The target was a cytidine deaminase from a Deltaproteobacteria bacterium.

Target sequence: MKKIHQILFEHSKAVIQNSYSPYSRIRVGSTVITKEGVIFAGCNVENSSYGATICAERVALTKAISEGFRDFVAIGILSDRFEYIPPCGICRQFIEELSPKIDVYLFDSKGNYKKYKINRLLPYGFKIGD

Starting antibody Fv, numbered sequentially along each chain: VH: EVQLQQSGPELVKPGASVKMSCKASGYTRGSNALHWNKQSHGKSLEWIGYIRMLVEDTGYNHKFKGKATLTVDKSSSTAYMDVRTLTSEDSAVYYCGRLGRSAIAYWGQGTTLTVSS VL: DVLMTQTPLSLPVSLGDQASISCRSSQTLVDGKGINRLEWYLQKPGQSPKLLIYKASNRFSGVPDRFSGSGSGTDFTLKISRVEAEDLGVYYCFQDLDDRYTFGGGTKLEIK

Predicted starting complex, target first:
Amino acid sequence: MKKIHQILFEHSKAVIQNSYSPYSRIRVGSTVITKEGVIFAGCNVENSSYGATICAERVALTKAISEGFRDFVAIGILSDRFEYIPPCGICRQFIEELSPKIDVYLFDSKGNYKKYKINRLLPYGFKIGD
Amino acid sequence: EVQLQQSGPELVKPGASVKMSCKASGYTRGSNALHWNKQSHGKSLEWIGYIRMLVEDTGYNHKFKGKATLTVDKSSSTAYMDVRTLTSEDSAVYYCGRLGRSAIAYWGQGTTLTVSS
Amino acid sequence: DVLMTQTPLSLPVSLGDQASISCRSSQTLVDGKGINRLEWYLQKPGQSPKLLIYKASNRFSGVPDRFSGSGSGTDFTLKISRVEAEDLGVYYCFQDLDDRYTFGGGTKLEIK
């Protein structure tokens, strides 16, 4: 029986190899699991205009959203350079808006992890009213 | 198209255990979240728990913790529910359901369990 | 635990009537994204339940447009604009807020 963190790590490790990161040379893989148990993985896609860069977390989430999934239970993040890399501020806001109760798993290279609720990573996130 | 085929009716004695199955077909995108529900004769539906087939994580209604155990066999796309220490109060129809749109969109036909001495 | 209360328990109708079924929760069903986590199911006699409405107001695929869901927070309504014989059975509301799951007690839609 596999655990959620093992699934997140394995898929993030697999997708990281497809990273487009010629400017930073930092490869990131991220995996999200939906309430239905469907798995989406994404890697970072850098742009020379850094504001146009798409983080691995947003690639994974946008793939899931594009296939009609709206409810998420966990997201994992793995870097080839840094251990336990947290999402950037843009990705924290992106994750929090789509899944305010999601578990965030930050991995080292061996699959050890630190686990947070997204609201611990982005206290007082931006919201527009209903 | 998604289909759920549940195992046939069970007649068991008090104190025994039963293992019923729910086989999923039609959806090929990996894990399925399956929810189990109980309906005693003439009563409302009652949620038991879920299992995600690929991830194999579970969640239970506290009323059923220790009573029901959910497992999967990923190779056959089959989920199982074990109900232990059976009493007459466990006599019911048990439904499995598969999530779609985060709701129980696809339901099996139900397994009737009769616990009788 | 979230208590789900349906009214009426039984709703006798004539074919062609409008029907209205109420579901009230003991707590708000609005999640962190502002979504009402409420579903409606129909169980016809001798059959498994079928999903009608998810997230309070969205019709599931294949559900006729005479079914509509409305409401927010703690108060929700399922309406059937013109009842047909195939609509008879027991209607259940169901909440899934924060991975806690509760069915309502049911409302039987039956012929007068």
């Amino acid at each position: 029986m596999k655990k959620i963190h093992q699934i997140l790590f394995e898929h993030s490790k697999a997708v990281i190899q497809n990273s487009y990161s010629p400017y930073s040379r930092i490869r990131v893989g991220s995996t999200v699991i939906t309430k239905e148990g469907v798995i989406f993985a994404g890697c970072n896609v850098e742009n020379s205009s850094y504001g146009a860069t798409i983080c691995a977390e947003r690639v994974a989430l946008t793939k899931a959203i594009s296939e009609g999934f709206r409810d998420f239970v966990a997201i994992g993040i793995l870097s080839d350079r840094f251990e336990y890399i947290p999402p950037c501020g843009i990705c924290r806001q992106f994750i929090e808006e789509l899944s305010p109760k999601i578990d965030v798993y930050l991995f080292d290279s061996k699959g050890n992890y630190k686990k947070y609720k997204i609201n611990r990573l982005l206290p007082y996130g931006f919201k527009i009213g209903d | 198209e998604v289909q759920l085929q549940q195992s046939g009716p069970e007649l068991v004695k008090p104190g025994a255990s039963v293992k019923m199955s729910c086989k999923a077909s039609g959806y090929t995108r990996g894990s399925n979240a399956l929810h189990w529900n109980k309906q005693s004769h003439g009563k409302s539906l009652e949620w038991i728990g879920y299992i995600r087939m690929l991830v194999e994580d579970t969640g239970y209604n506290h009323k059923f913790k220790g009573k029901a155990t959910l497992t999967v066999d990923k190779s056959s796309s089959t989920a199982y529910m074990d109900v232990r220490t059976l009493t007459s109060e466990d006599s019911a129809v048990y439904y499995c359901g598969r999530l779609g749109r985060s709701a129980i969109a696809y339901w099996g036909q139900g397994t009737t369990l009769t616990v009788s001495s | 635990d979230v208590l789900m209360t349906q009214t009426p328990l039984s709703l006798p109708v004539s074919l062609g009537d409008q029907a209205s079924i109420s579901c009230r929760s003991s707590q708000t069903l609005v999640d962190g994204k502002g979504i009402n986590r409420l579903e409606w199911y129909l169980q016809k006699p001798g059959q498994s339940p079928k999903l009608l409405i998810y997230k309070a107001s969205n019709r599931f695929s294949g559900v006729p447009d005479r079914f509509s869901g409305s409401g927010s927070g703690t108060d929700f309504t399922l309406k059937i604009s013109r009842v047909e014989a195939e609509d008879l059975g027991v209607y259940y509301c169901f909440q899934d807020l924060d991975d806690r799951y509760t069915f309502g007690g049911g409302t039987k839609l039956e012929i007068k």

Every structure and binding effect described here was predicted by computation, not measured.

With heavy-chain A33->H, L99->V and G100->R and light-chain G32->Q, the first variant was predicted to bind far less tightly than the starting design, which remained the incumbent. Heavy-chain A33 had made a backbone hydrogen bond with target E36, and L99 had rested against target K35 and E36. A bulky histidine and a shorter valine may have spoiled that fit, but the variant had no reliable bound structure to check.

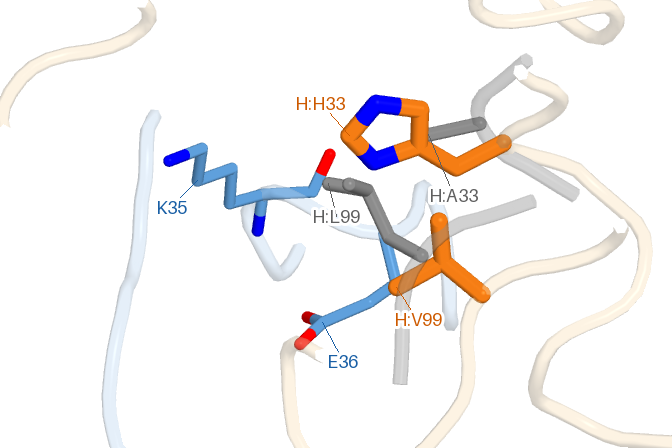
Heavy-chain A33->H and L99->V beside target K35 and E36, with old side chains in gray, new ones in orange and the target in blue. Only one of the repeated predictions is pictured each time, with dashes for its possible hydrogen bonds; the text follows the consensus of the predictions, so the two can differ.

Predicted binding strength for heavy-chain Y27->M and R52->Y with light-chain K33->E and D98->K was far below the incumbent's, and no convincing complex emerged. Light-chain K33 had formed a salt bridge with target D71, and light-chain D98 one with target K101. Reversing those charges could have turned attraction into repulsion, though heavy-chain R52 also lost its hydrogen-bonding guanidinium group.

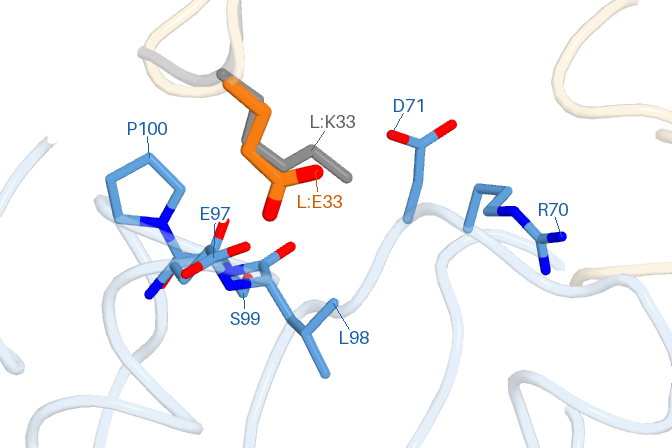
Light-chain K33->E overlaid on the incumbent's pose, near target R70, D71, L98 and P100.

In the screen, heavy-chain R52->L alone was predicted to weaken binding severely. The arginine in CDR-H2 had hydrogen-bonded to the backbone of target K35 while lying against G37 and V73. Leucine is shorter and its side chain cannot donate that bond, which may be why the variant found no dependable binding position.

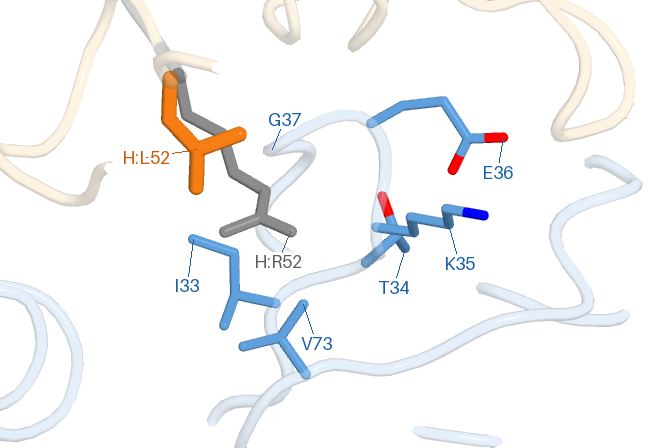
Heavy-chain R52->L with target K35, G37 and V73.

The heavy-chain R29->F mutant was expected to bind far less avidly than the incumbent. The mutation removed a salt bridge between CDR-H1 and target E67, and the new complex could not be modelled with confidence. An uncharged ring was presumably a poor substitute near that acid.

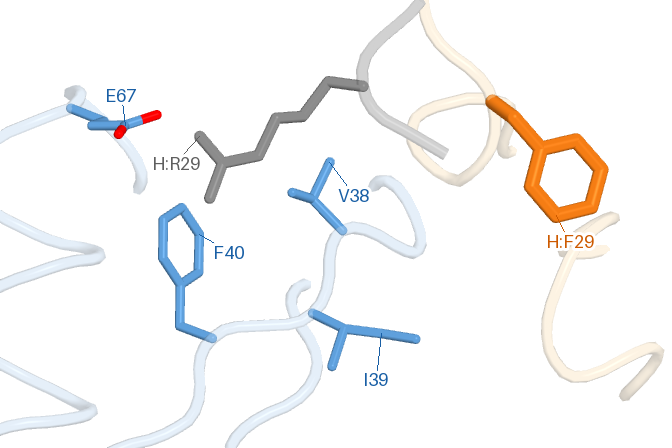
Heavy-chain R29->F overlaid on the incumbent's pose, near target V38, F40 and E67.

Light-chain I35->D appeared to boost predicted binding, and this variant became the incumbent. Neither residue at this CDR-L1 position touched the target consistently, so the contacts did not explain the gain.

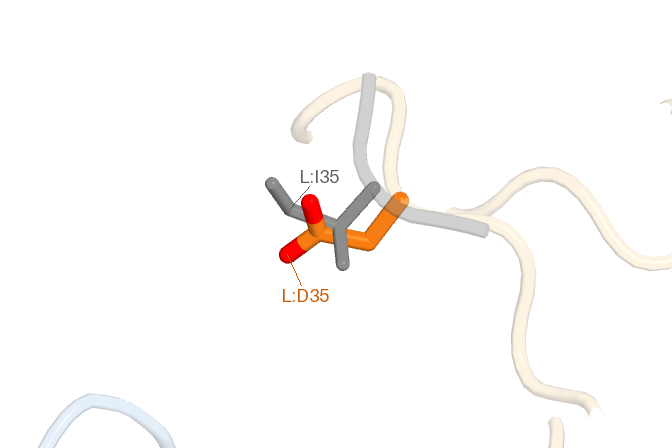
Light-chain I35->D, with no target residue close enough to draw.

Following heavy-chain G30->N and light-chain R37->Y, D96->P and Y101->D, the binder was predicted to hold the target far less tightly, with no trustworthy pose. Light-chain R37 had paired with target D71, and light-chain D96 with target K35. Neither tyrosine nor proline can make a salt bridge, a plausible cost, although no mutation here was tested alone.

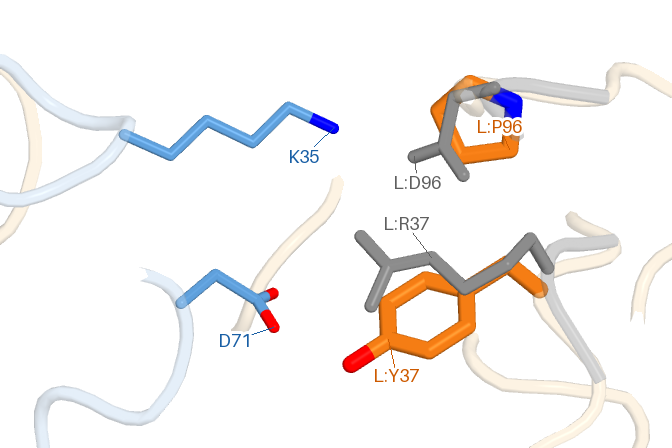
Light-chain R37->Y and D96->P overlaid on the incumbent's pose, near target K35 and D71.

Computed binding strength for heavy-chain G30->F was higher than for the incumbent, which it replaced. The glycine had only grazed target E36 and V38, whereas the phenylalanine settled against target F69. Adding a ring where there had been no side chain probably buried more nonpolar surface.

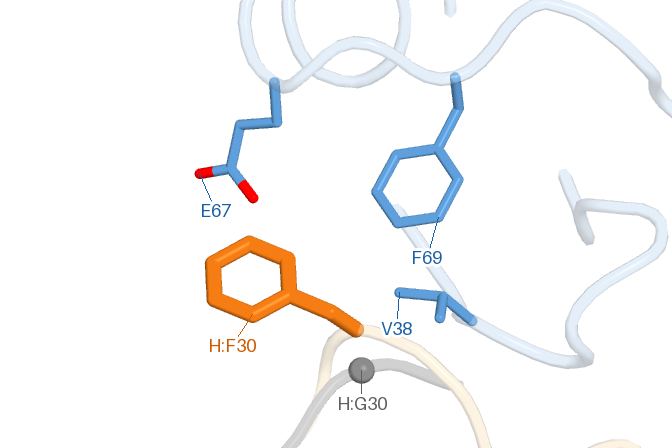
Heavy-chain G30->F with target V38, E67 and F69.

Heavy-chain F30->R, G100->K and R101->Y with light-chain V30->L were predicted to leave binding about unchanged, and the incumbent stayed. The new arginine traded packing on target F69 for a salt bridge with E67, while the other mutated positions had little or no contact. Elsewhere, heavy-chain contacts with target E36 and I39 fell away. Gains and losses may have cancelled.

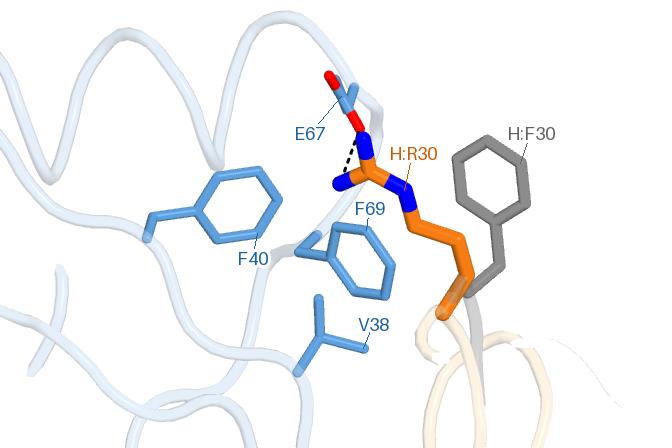
Heavy-chain F30->R with target V38, F40, E67 and F69.

The heavy-chain R29->K, L54->E and G100->H mutant was expected to bind more avidly, and it took over as incumbent. The contacts offered no clear reason. Heavy-chain E54 lay against target I39 as the leucine had, and H100 only brushed target E36. Position 29 kept its charge but lost the salt bridge to target E67, and light-chain K55 lost its own to target D71, so neither bridge seemed indispensable.

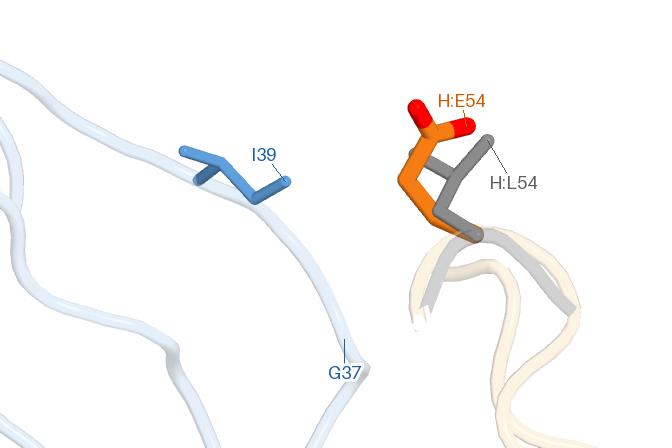
Heavy-chain L54->E with target G37 and I39.

Heavy-chain K29->R and S31->G with light-chain D98->E and D99->N appeared to compromise predicted binding, and were dropped. Both of those salt bridges returned, but light-chain position 98 lost its pairing with target K101. Heavy-chain position 31 also loosened from target E36, and neighboring N32 gave up a hydrogen bond to the backbone of target G37. These losses may have outweighed the restored bridges.

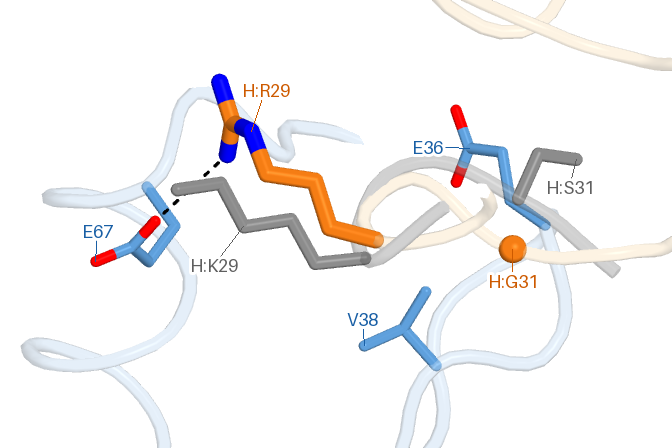
Heavy-chain K29->R and S31->G with target E36, V38 and E67.

Following heavy-chain S31->K, E56->D and A103->V and light-chain D96->E, the binder was predicted to grip more tightly and became the incumbent. Heavy-chain E56 had hardly reached target M1, but the shorter aspartate nestled along the target's N-terminus, with a backbone hydrogen bond to K2 and a salt bridge to K3. Light-chain E96 kept the bridge to target K35. On the heavy chain, K29 paired with target E67 and F30 gained packing on target V38 and F40, though K31 and N32 lost some hold and V103 made no lasting contact. No single mutation could be credited.

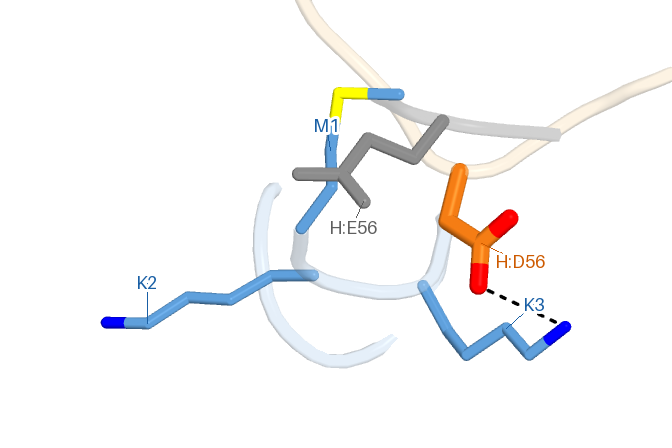
Heavy-chain E56->D with target M1, K2 and K3.

Modelled binding strength for heavy-chain D57->E was roughly level with the incumbent's, and the aspartate was retained. Either acid rested against target I4. Neighboring heavy-chain D56 lost its bonds to target K2 and K3, suggesting that those bonds alone did not account for the previous gain.

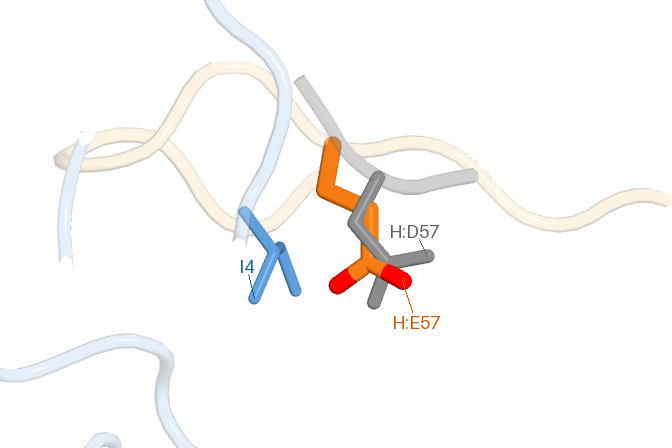
Heavy-chain D57->E with target I4.

In the screen, heavy-chain L99->K was predicted to weaken binding sharply. Like the leucine, this CDR-H3 lysine lay against target K35 and E36, but it brought a positive charge close to K35. Heavy-chain S102 also lost its backbone hydrogen bond to that target residue. Repulsion was a likely cause.

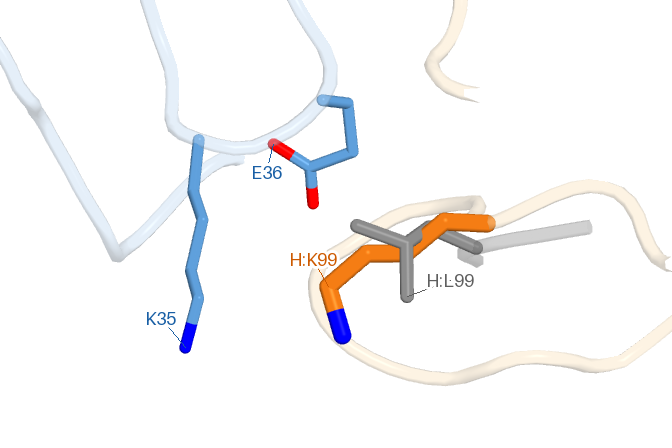
Heavy-chain L99->K with target K35 and E36.

The mutant combining heavy-chain L99->F with light-chain K33->L and E96->D was expected to bind far less avidly than the incumbent. The phenylalanine preserved packing on target K35 and E36. Light-chain L33, however, touched only target L98, giving up the lysine's salt bridge to target D71, its hydrogen bonds to the backbone of R70 and L98, and its packing on P100. Light-chain D96 met target K35 through a backbone hydrogen bond instead of a salt bridge. The lysine looked like the largest loss, though it was never changed alone.

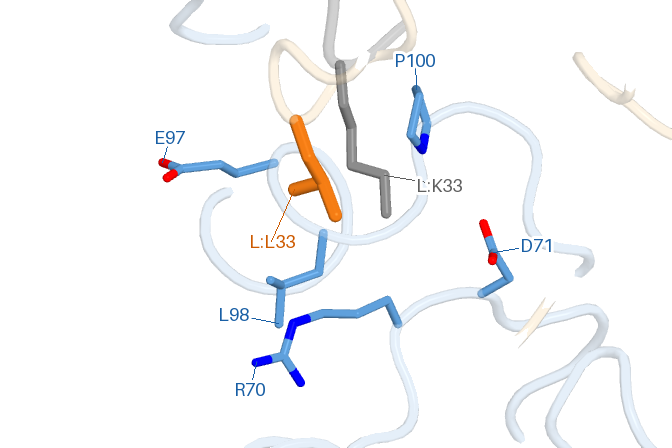
Light-chain K33->L with target R70, D71, L98 and P100.

Heavy-chain D56->A and L99->R with light-chain G32->E and E96->L appeared to compromise predicted binding badly, leaving no credible bound structure. The variant removed acids that had paired with target K3 and K35, and again put a positive charge at heavy-chain position 99. Together these probably made target K35 much harder to accommodate.

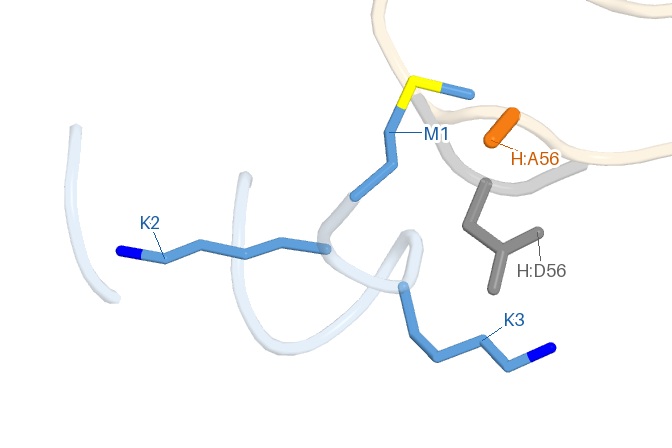
Heavy-chain D56->A overlaid on the incumbent's pose, near target M1, K2 and K3.

Following light-chain D99->K, the binder was predicted to bind far less tightly. The CDR-L3 aspartate had only skimmed target K35, and the lysine made no persistent contact, so direct contacts explained little. Reversing a charge near K35 may have weakened longer-range attraction.

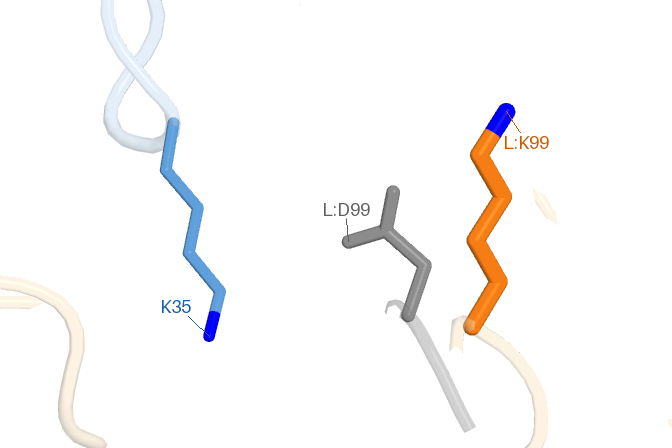
Light-chain D99->K with target K35.

Predicted binding strength for heavy-chain D57->I and S102->R with light-chain E96->Y and Y101->I was far below the incumbent's, and the pose was unresolved. Heavy-chain S102 had hydrogen-bonded to target K35, E36 and D71, in a spot that arginine may have overfilled. Light-chain E96 and Y101, both partners of target K35, were replaced too, so the cause remained uncertain.

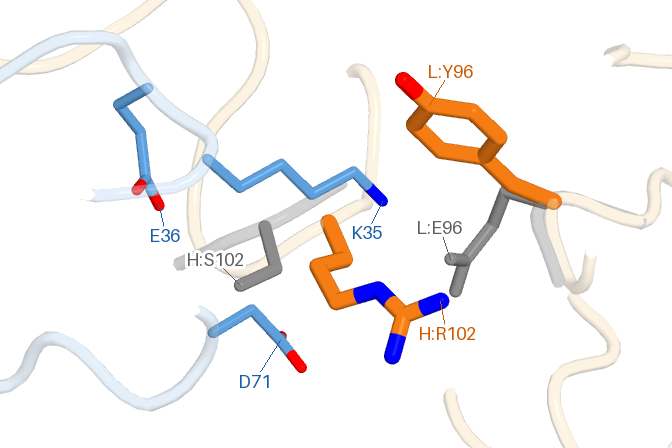
Heavy-chain S102->R and light-chain E96->Y overlaid on the incumbent's pose, near target K35, E36 and D71.

The best design overall carried heavy-chain R29->K, G30->F, S31->K, L54->E, E56->D, G100->H and A103->V, with light-chain I35->D and D96->E. It had a confidently modelled interface and was predicted to bind far better than the starting design.

Its sequence: VH: EVQLQQSGPELVKPGASVKMSCKASGYTKFKNALHWNKQSHGKSLEWIGYIRMEVDDTGYNHKFKGKATLTVDKSSSTAYMDVRTLTSEDSAVYYCGRLHRSVIAYWGQGTTLTVSS VL: DVLMTQTPLSLPVSLGDQASISCRSSQTLVDGKGDNRLEWYLQKPGQSPKLLIYKASNRFSGVPDRFSGSGSGTDFTLKISRVEAEDLGVYYCFQELDDRYTFGGGTKLEIK

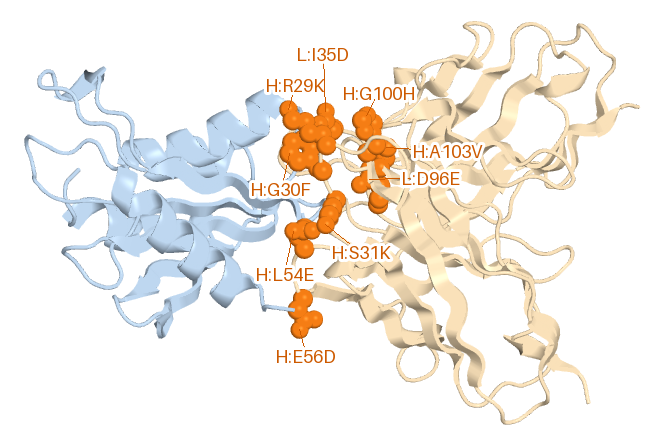
The whole final complex, with the target in pale blue, the binder in pale orange and side chains that differ from the start as orange spheres.

The predictions favored a binder built around the target's K35–E36 loop. That meant arginine at heavy-chain 52 to reach the loop's backbone, leucine at heavy-chain 99 to pack against it, and an acid at light-chain 96 to pair with K35. Small residues at heavy-chain 33 and 102 supplied backbone hydrogen bonds, though they were only ever changed alongside other positions.

Around that core, the predictions favored matched charges: light-chain K33 and R37 for target D71, light-chain D98 for target K101, and a basic residue at heavy-chain 29 near target E67. Phenylalanine at heavy-chain 30 suited the patch formed by target V38, F40 and F69, while heavy-chain V55, D56 and D57 covered the target's N-terminal region. Aspartate at light-chain 35 helped without any steady contact. The changes to avoid were new positive charge near target K35, whether at heavy-chain 99 or light-chain 99, and hydrophobic replacements for the basic residues at heavy-chain 29 and 52 and, probably, light-chain 33.